# Fitting an antibody to peanut thioredoxin

How does an antibody grip a surface where acidic and basic side chains sit among aromatic rings and exposed backbone? A charge that suits one neighbor may repel the next, and a buried polar group needs a partner to replace the water it loses. That is the problem posed by this site on thioredoxin from Arachis.

Target sequence: MCGTAITEINETQFNDTVLKANRSVLVEFVANWCGPCRLISPTMESLTQEYEDRLTVTKVDHDANPRLIEEYKVYELPTLIHFKNGQEVPESRRESAITKVKLKDYVDALLESISIS

Starting antibody Fv: VH: QVQLVQSGGEVKKPGASVKVSCKASGYTSTSSIISWVRQAPGQGLEWMGWIYMSSGSTKYAQKVQGRVSMTIDTHTSTANMELRSLRSDDTAVYYCAKMYFPSSGSDNSYYKFVWGQGTTVTVSS VL: DVVMTQSPLSLPVTLGQPASISCRSSQSLVHSNGRSYLSWFQQRPGQSPRRLIYKVSIRASGVPDRFSGSGSGTDFTLKISRVEAEDVGVYYCMQDSHTPYTFGGGTKVEIK

Structure prediction before any mutation:
Amino acid sequence: MCGTAITEINETQFNDTVLKANRSVLVEFVANWCGPCRLISPTMESLTQEYEDRLTVTKVDHDANPRLIEEYKVYELPTLIHFKNGQEVPESRRESAITKVKLKDYVDALLESISIS
Amino acid sequence: QVQLVQSGGEVKKPGASVKVSCKASGYTSTSSIISWVRQAPGQGLEWMGWIYMSSGSTKYAQKVQGRVSMTIDTHTSTANMELRSLRSDDTAVYYCAKMYFPSSGSDNSYYKFVWGQGTTVTVSS
Amino acid sequence: DVVMTQSPLSLPVTLGQPASISCRSSQSLVHSNGRSYLSWFQQRPGQSPRRLIYKVSIRASGVPDRFSGSGSGTDFTLKISRVEAEDVGVYYCMQDSHTPYTFGGGTKVEIK
């Protein structure tokens, strides 16, 4: 689908959807009770639509996926992590209360890094 | 704020079992990790394991693997740790510790870490 | 298992003077995400531990700014810029970069 919704994935889907992906994946860790997560949600949806042809965006529910949370040390919400070639990209992690402006800047910088490489 | 209240101290004989409870009061987070840590007399802290409240998934330290069970009763917000086949070197203060997100206020974006008051378990013949 | 070695084991200090506690790990604490996960706990006599520092250098809520953490790789330090009477107790480092999470042996801080 020429989709606008960010797909939610779980622990059983993570390896195939994120780690084995053929392109960059931005993973957003969130929870229903997380106020800051809700504040950036419209911007995340908009950016997902805008860059669907270059970037896959997924979300992981914190409460349902404890092993991912421990493995990737998701101690703050929201947490954004860029995965490429089966690995977390160094220094790609953005955590906690991310403003809409900073989120846009982050994704723009991420997309520039993909284009160069 | 979350407070953790543990069950009272116990005296046990070698070979027996002990069950230590840890009840969360105040706000109970929708997600949290309960860790169990013990401290033998005059010794440092020793991690025993943890359990996720949301799934019941556990991980145990190798030293106690096979003798420990950690469970959650979500209706009462109570974590339980059972240690079986007790030995004299299991004499310790047993602590629960909770990692949780505060559900209200400006700080709900990161984990907090809080400890219970401790439960003394004495294993003597 | 990652062995955490603290030094000194005992640290007598004078009120108002700085104190420094070292923690060394048997393996790098750099997680695959490029960050290190090390906490410092304070246990006052007769009390349960409380967290002072997490993620190497971040002070927990309510912890005075005289406490600071630093370090990388395998070497980490807790500093108290000016020791106060209430700082008496045993200090533990804990790594949570690797499972199982493991603690240092403790450093007893006393006023001399």

All structures and binding effects here come from computation, with no experimental measurement. Antibody residues are marked HC (heavy chain) or LC (light chain), and unmarked residues belong to the target. Numbering runs sequentially along each chain. Each step mutates the parent, the best design so far, and is compared with it.

At the start, HC CDR-H2 lies against D63 and P66, while HC CDR-H3 covers W33, H62 and Y75 through L77. The LC loops face a charged stretch including E70, K73, R93 and E95.

## Step 1: HC S57Y

What does a larger side chain do in CDR-H2? The design ranks about level with the parent, which is kept. HC S57 only grazes R67, whereas tyrosine lies against P66 and R67 and hydrogen-bonds to the latter. HC K59 also gains a salt bridge to E70. These additions do not explain the flat result.

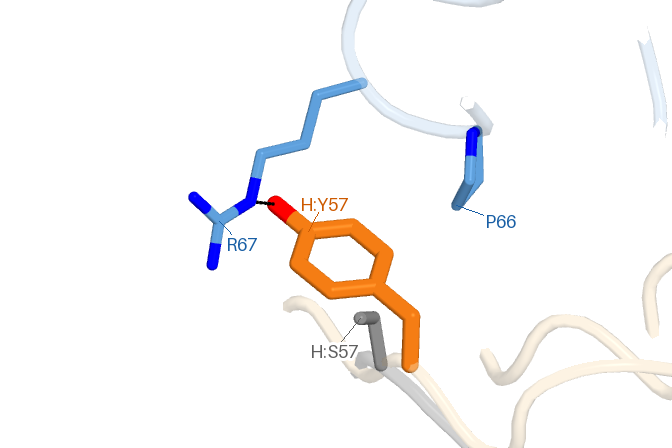
HC S57Y beside P66 and R67, with the old side chain gray, the new one orange and target residues blue. Dashes in these pictures mark polar contacts in a single prediction; the text goes by what most predictions agree on, which may be fewer bonds.

## Step 2: HC S57Y + LC H31R

What if that tyrosine comes with an arginine in CDR-L1? Computed binding is essentially unchanged, and neither mutation is kept. HC Y57 rests on R67. LC R31 preserves the histidine's hydrogen bond to the E71 backbone, but trades packing on K73 for a positive charge near that lysine. LC N33 also leaves R93. Repulsion may offset any benefit.

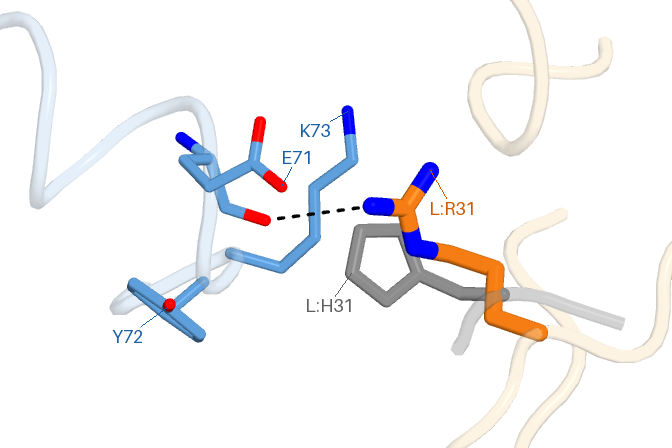
LC H31R with E71, Y72 and K73.

## Step 3: HC Y52F + LC R35Y

How does the interface respond to losing a hydroxyl and a charge? The ranking hardly moves, so the parent stays. HC F52 still covers P66 but cannot hydrogen-bond to its backbone. In CDR-L1, LC Y35 keeps the packing on R93, shedding both the arginine's like-charge encounter there and its salt bridge to E95. Relief and loss plausibly cancel.

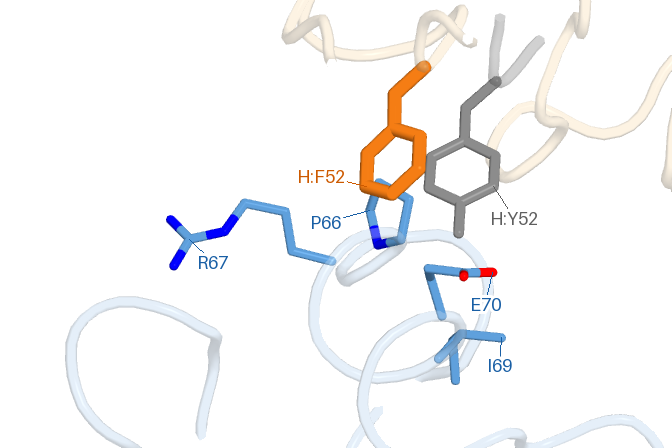
HC Y52F with P66, R67, I69 and E70.

## Step 4: HC S54A + HC S57Y + HC P102I + HC Y111N

What happens when CDR-H2 and CDR-H3 change together? This design is a better predicted binder and becomes the parent, with all four mutations. HC A54 packs against D63 where serine bonded to its backbone, and HC Y57 covers P66 and R67. HC I102 brushes W33 and Y75 through L77, where proline had no steady contact. HC N111 gives up the tyrosine's packing and backbone bond with Y75, and only skims E76.

The pose shifts: HC Y52 gains packing and hydrogen bonds at H62, while HC F101 leaves E76 and L77. Replacing proline frees a backbone NH and may let the loop settle differently, but no single mutation can be credited.

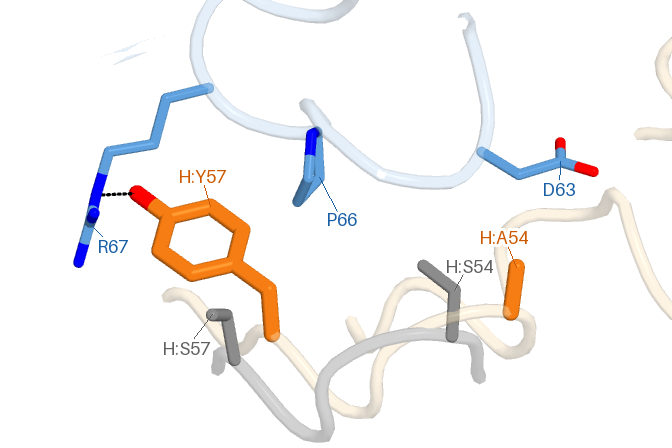
HC S57Y and HC S54A with D63, P66 and R67.

## Step 5: HC S104I

How does a hydrophobic side chain fare at this CDR-H3 position? It makes no real difference to the ranking and is dropped. HC S104 hydrogen-bonds to the backbone of L77 and S96; isoleucine instead packs on W33 and P36. Nearby, HC F101 loses W33 and H62 as HC I102 gains H62 and Y75. One arrangement appears to substitute for another.

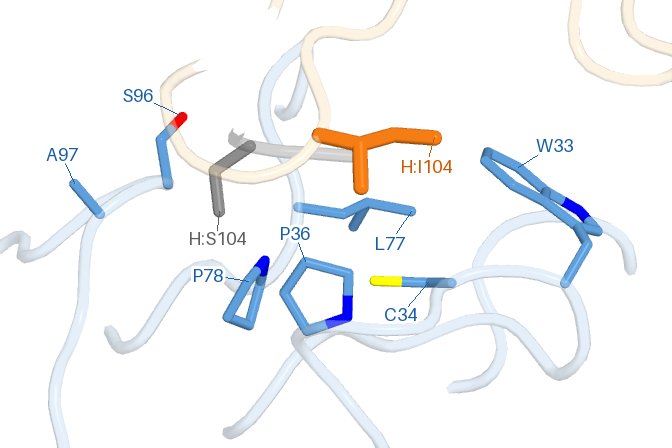
HC S104I with W33, C34, P36, L77 and S96 among the surrounding target residues.

## Step 6: HC S55L + HC I102V + HC Y110W + HC N111Y

What does this redistribution of bulk do? Computed binding goes down, and the parent stands. HC L55 adds A64 to the serine's contact with P66, and HC Y111 returns to Y75. However, HC V102 and HC W110 lose their predecessors' light contacts, HC F101 leaves I69, and HC S104 loses its backbone pairing with L77. A poorer CDR-H3 fit may outweigh the new packing and the salt bridges LC K55 gains to E76 and E95.

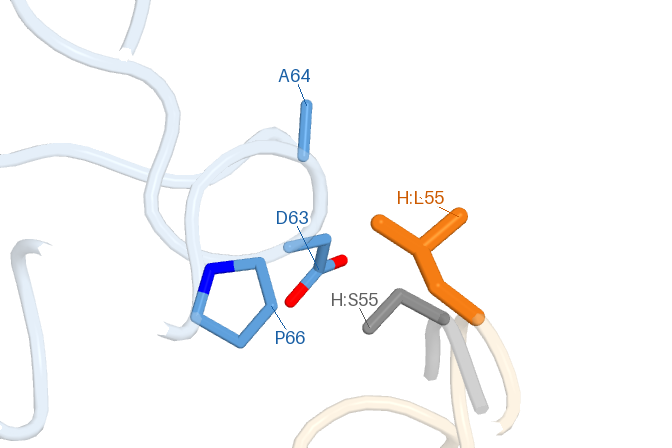
HC S55L with D63, A64 and P66.

## Step 7: HC Y52F + HC Y110P + LC H31R + LC R35Y

How do three earlier mutations behave with a CDR-H3 proline on this parent? The design ranks roughly the same and is set aside. HC F52 retains packing on H62 and P66 but loses the hydrogen bonds to H62 and D63. HC P110 loses a faint contact with Y75. LC R31 gains a salt bridge to E71 while still crowding the positive K73, and LC Y35 again sheds both attraction to E95 and repulsion from R93. The exchanges seem to balance.

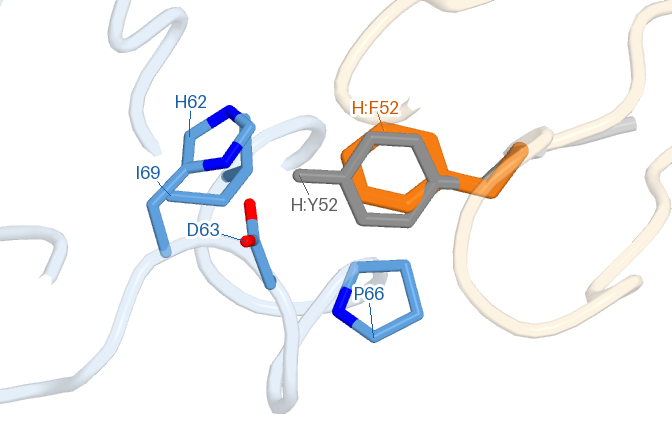
HC Y52F with H62, D63, P66 and I69.

## Step 8: LC Y101K

What does a lysine in CDR-L3 do near E70? Computed binding holds about steady, and the tyrosine stays. LC Y101 hydrogen-bonds to E70, but lysine finds no stable partner, so a nearby opposite charge does not guarantee a salt bridge. LC D96 gains bonds to K73 and Y75, perhaps compensating for this loss and for hydrogen bonds lost by HC S31 and HC S104.

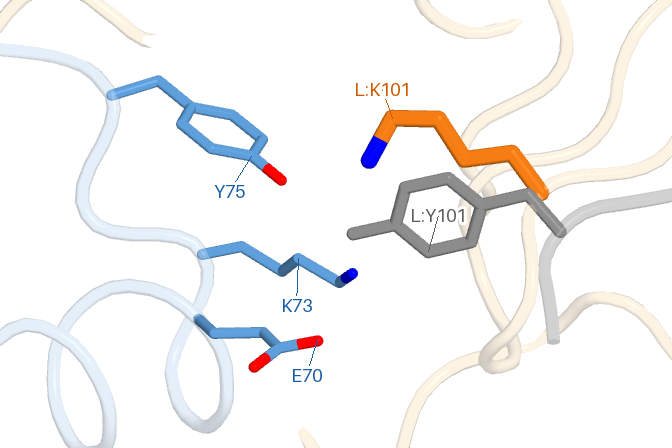
LC Y101K with E70, K73 and Y75.

## Step 9: HC Y52S + HC S55F + HC I102S + LC K55L

What follows from moving a CDR-H2 ring while changing CDR-H3 and CDR-L2? The result is a poorer predicted binder, and nothing carries forward. HC S52 keeps P66 but loses the tyrosine's hold on H62 and D63. HC F55 moves from P66 to D63 and A64. HC S102 merely grazes L77, HC S104 loses its bonds to L77 and S96, and LC L55 loses slight contact with E76 and E95. Shrinking HC 52 and HC 102 may leave gaps, though neither change is isolated.

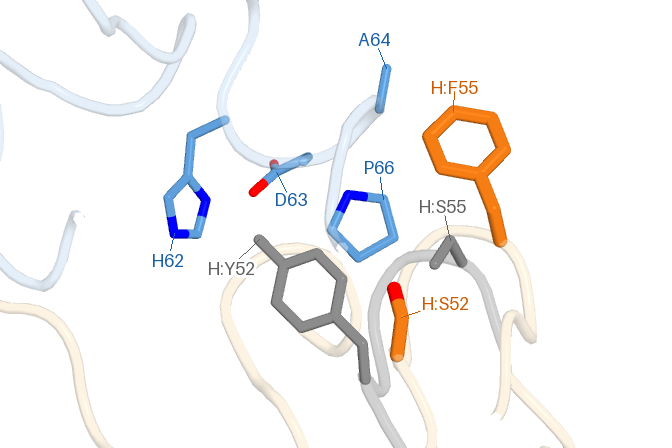
HC Y52S and HC S55F with H62, D63, A64 and P66.

## Step 10: HC S103A + LC N33S

What do smaller side chains in CDR-H3 and CDR-L1 do? The pair ranks higher, and both mutations enter the parent. HC A103 exchanges the serine's packing on W33, C34 and P36 for light contact with P36, L77 and P78. LC S33 stays against R93, as asparagine did, and adds hydrogen bonds through its backbone to E88 and the E91 backbone. Neighboring LC S32 now bonds to E88 too.

A closer CDR-L1 fit could explain the gain, which comes despite HC F101 leaving W33 and I69 and HC S104 losing its pairing with L77. The two mutations' shares remain unknown.

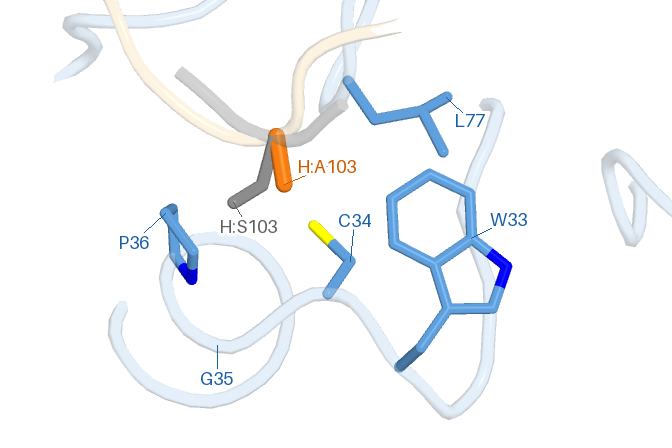
HC S103A with W33, C34, G35, P36 and L77.

## Step 11: HC S55D + HC Y57M

How does CDR-H2 take an acid and a flexible thioether? This variant ranks lower, leaving the parent in place. HC D55 presses on P66, which serine only brushed, and HC M57 covers P66 and R67 as tyrosine did. Holding a carboxylate against proline may cost hydration without supplying a partner. Although CDR-H3 regains contacts, HC K59 loses its salt bridge to E70, and LC S32 and LC S33 lose their bonds to E88.

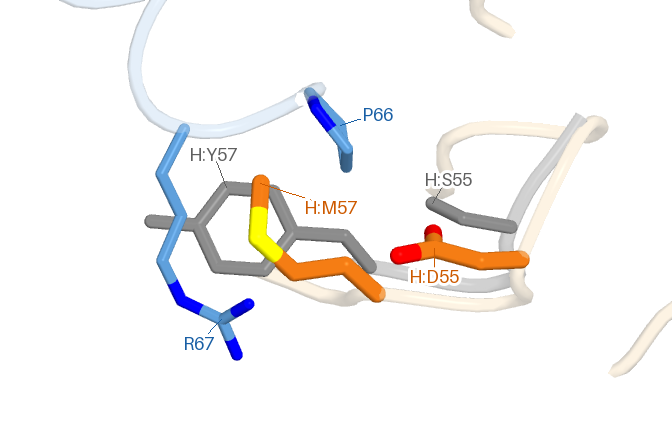
HC Y57M and HC S55D with P66 and R67.

## Step 12: HC S55D + HC Y110L + LC S32Y + LC K55Y

What if the same aspartate accompanies changes in three other loops? Computed binding goes down sharply, and the parent is retained. No reliable pose emerges, so new contacts cannot be described. In the parent, LC S32 hydrogen-bonds to E88 and LC K55 forms a salt bridge with E76, while HC S55 and HC Y110 make only glancing contacts. The tyrosines could disrupt both polar links, but the cause is unresolved.

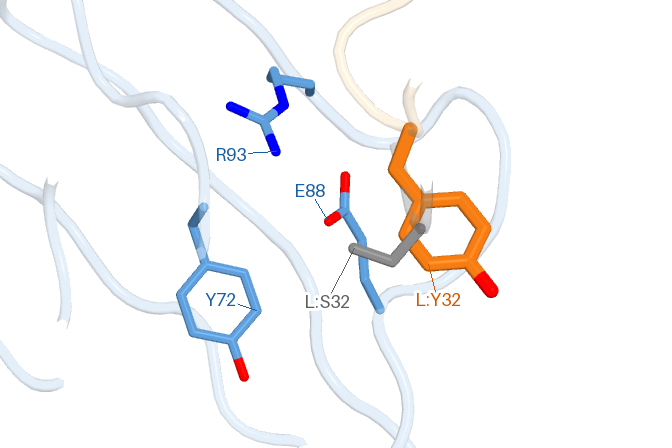
LC S32Y with Y72, E88 and R93.

## Step 13: LC H31R

What does this arginine do alone on the current parent? Computed binding goes up, and it joins the parent. It gives up the histidine's packing on Y72 and K73, keeps the bond to the E71 backbone, and forms a salt bridge with E71. Unlike in steps 2 and 7, it avoids close approach to K73's charge, suggesting that the altered CDR-L1 lets attraction dominate. Elsewhere, HC Y52 trades H62 for I69, HC F101 regains I69, and HC I102 pairs with the Y75 backbone, any of which may contribute.

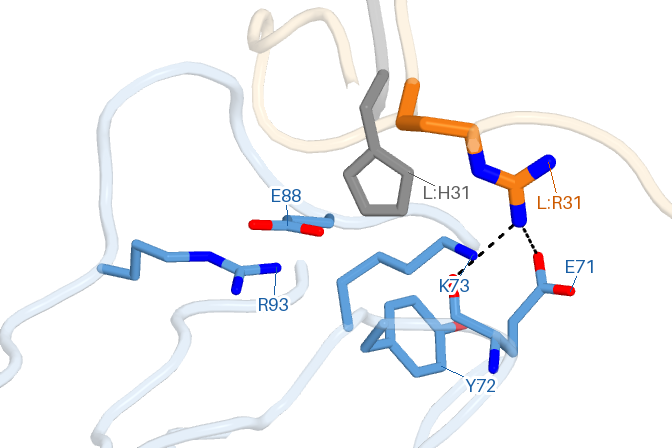
LC H31R with E71, Y72, K73, E88 and R93.

## Step 14: LC S32G

What happens without the neighboring serine's side chain? The design ranks lower, so serine stays. LC S32 packs against E88 and hydrogen-bonds to it, whereas glycine only skims E88 and P90. The lost hydroxyl is a likely cause, and glycine may also loosen the loop.

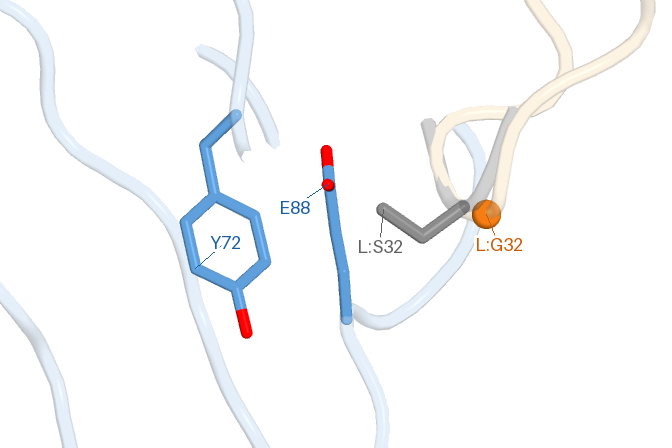
LC S32G with Y72 and E88.

## The resulting design

The overall best is the design from step 13, carrying HC S54A + HC S57Y + HC P102I + HC S103A + HC Y111N + LC H31R + LC N33S. It is a far better predicted binder than the start, with a confidently modelled interface.

Final sequence: VH: QVQLVQSGGEVKKPGASVKVSCKASGYTSTSSIISWVRQAPGQGLEWMGWIYMASGYTKYAQKVQGRVSMTIDTHTSTANMELRSLRSDDTAVYYCAKMYFIASGSDNSYNKFVWGQGTTVTVSS VL: DVVMTQSPLSLPVTLGQPASISCRSSQSLVRSSGRSYLSWFQQRPGQSPRRLIYKVSIRASGVPDRFSGSGSGTDFTLKISRVEAEDVGVYYCMQDSHTPYTFGGGTKVEIK

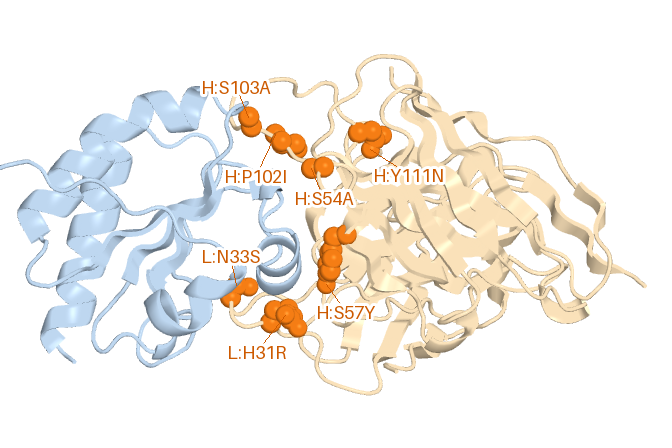
The whole final complex, with the target pale blue, the binder pale orange and side chains that differ from the start as orange spheres.

## What this target wants

The predictions favor small polar residues at LC 32 and LC 33, where serines engage E88 and E91. They favor arginine at LC 31 when it can reach E71 while staying clear of K73. These preferences have the most direct support at LC 31 and LC 32, where single mutations change the ranking.

On the heavy chain, the favored design places aromatic rings at HC 52 and HC 57 over P66 and its neighbors, and HC F101 against W33, H62, I69 and Y75. HC I102 and HC S104 pair with the backbone at Y75 and L77, and alanines fit at HC 54 and HC 103. HC K59 supplies a charge partner for E70. These features describe the model, and their individual benefits are unproven.

The predictions argue against glycine at LC 32. More tentatively, since the evidence comes from combinations, they disfavor bulk at LC 32, bulky or acidic residues at HC 55, and shrinking HC 102 or putting serine at HC 52. Added contacts alone often leave computed binding unchanged, so each mutation is best judged by its effect on the neighboring loops as well.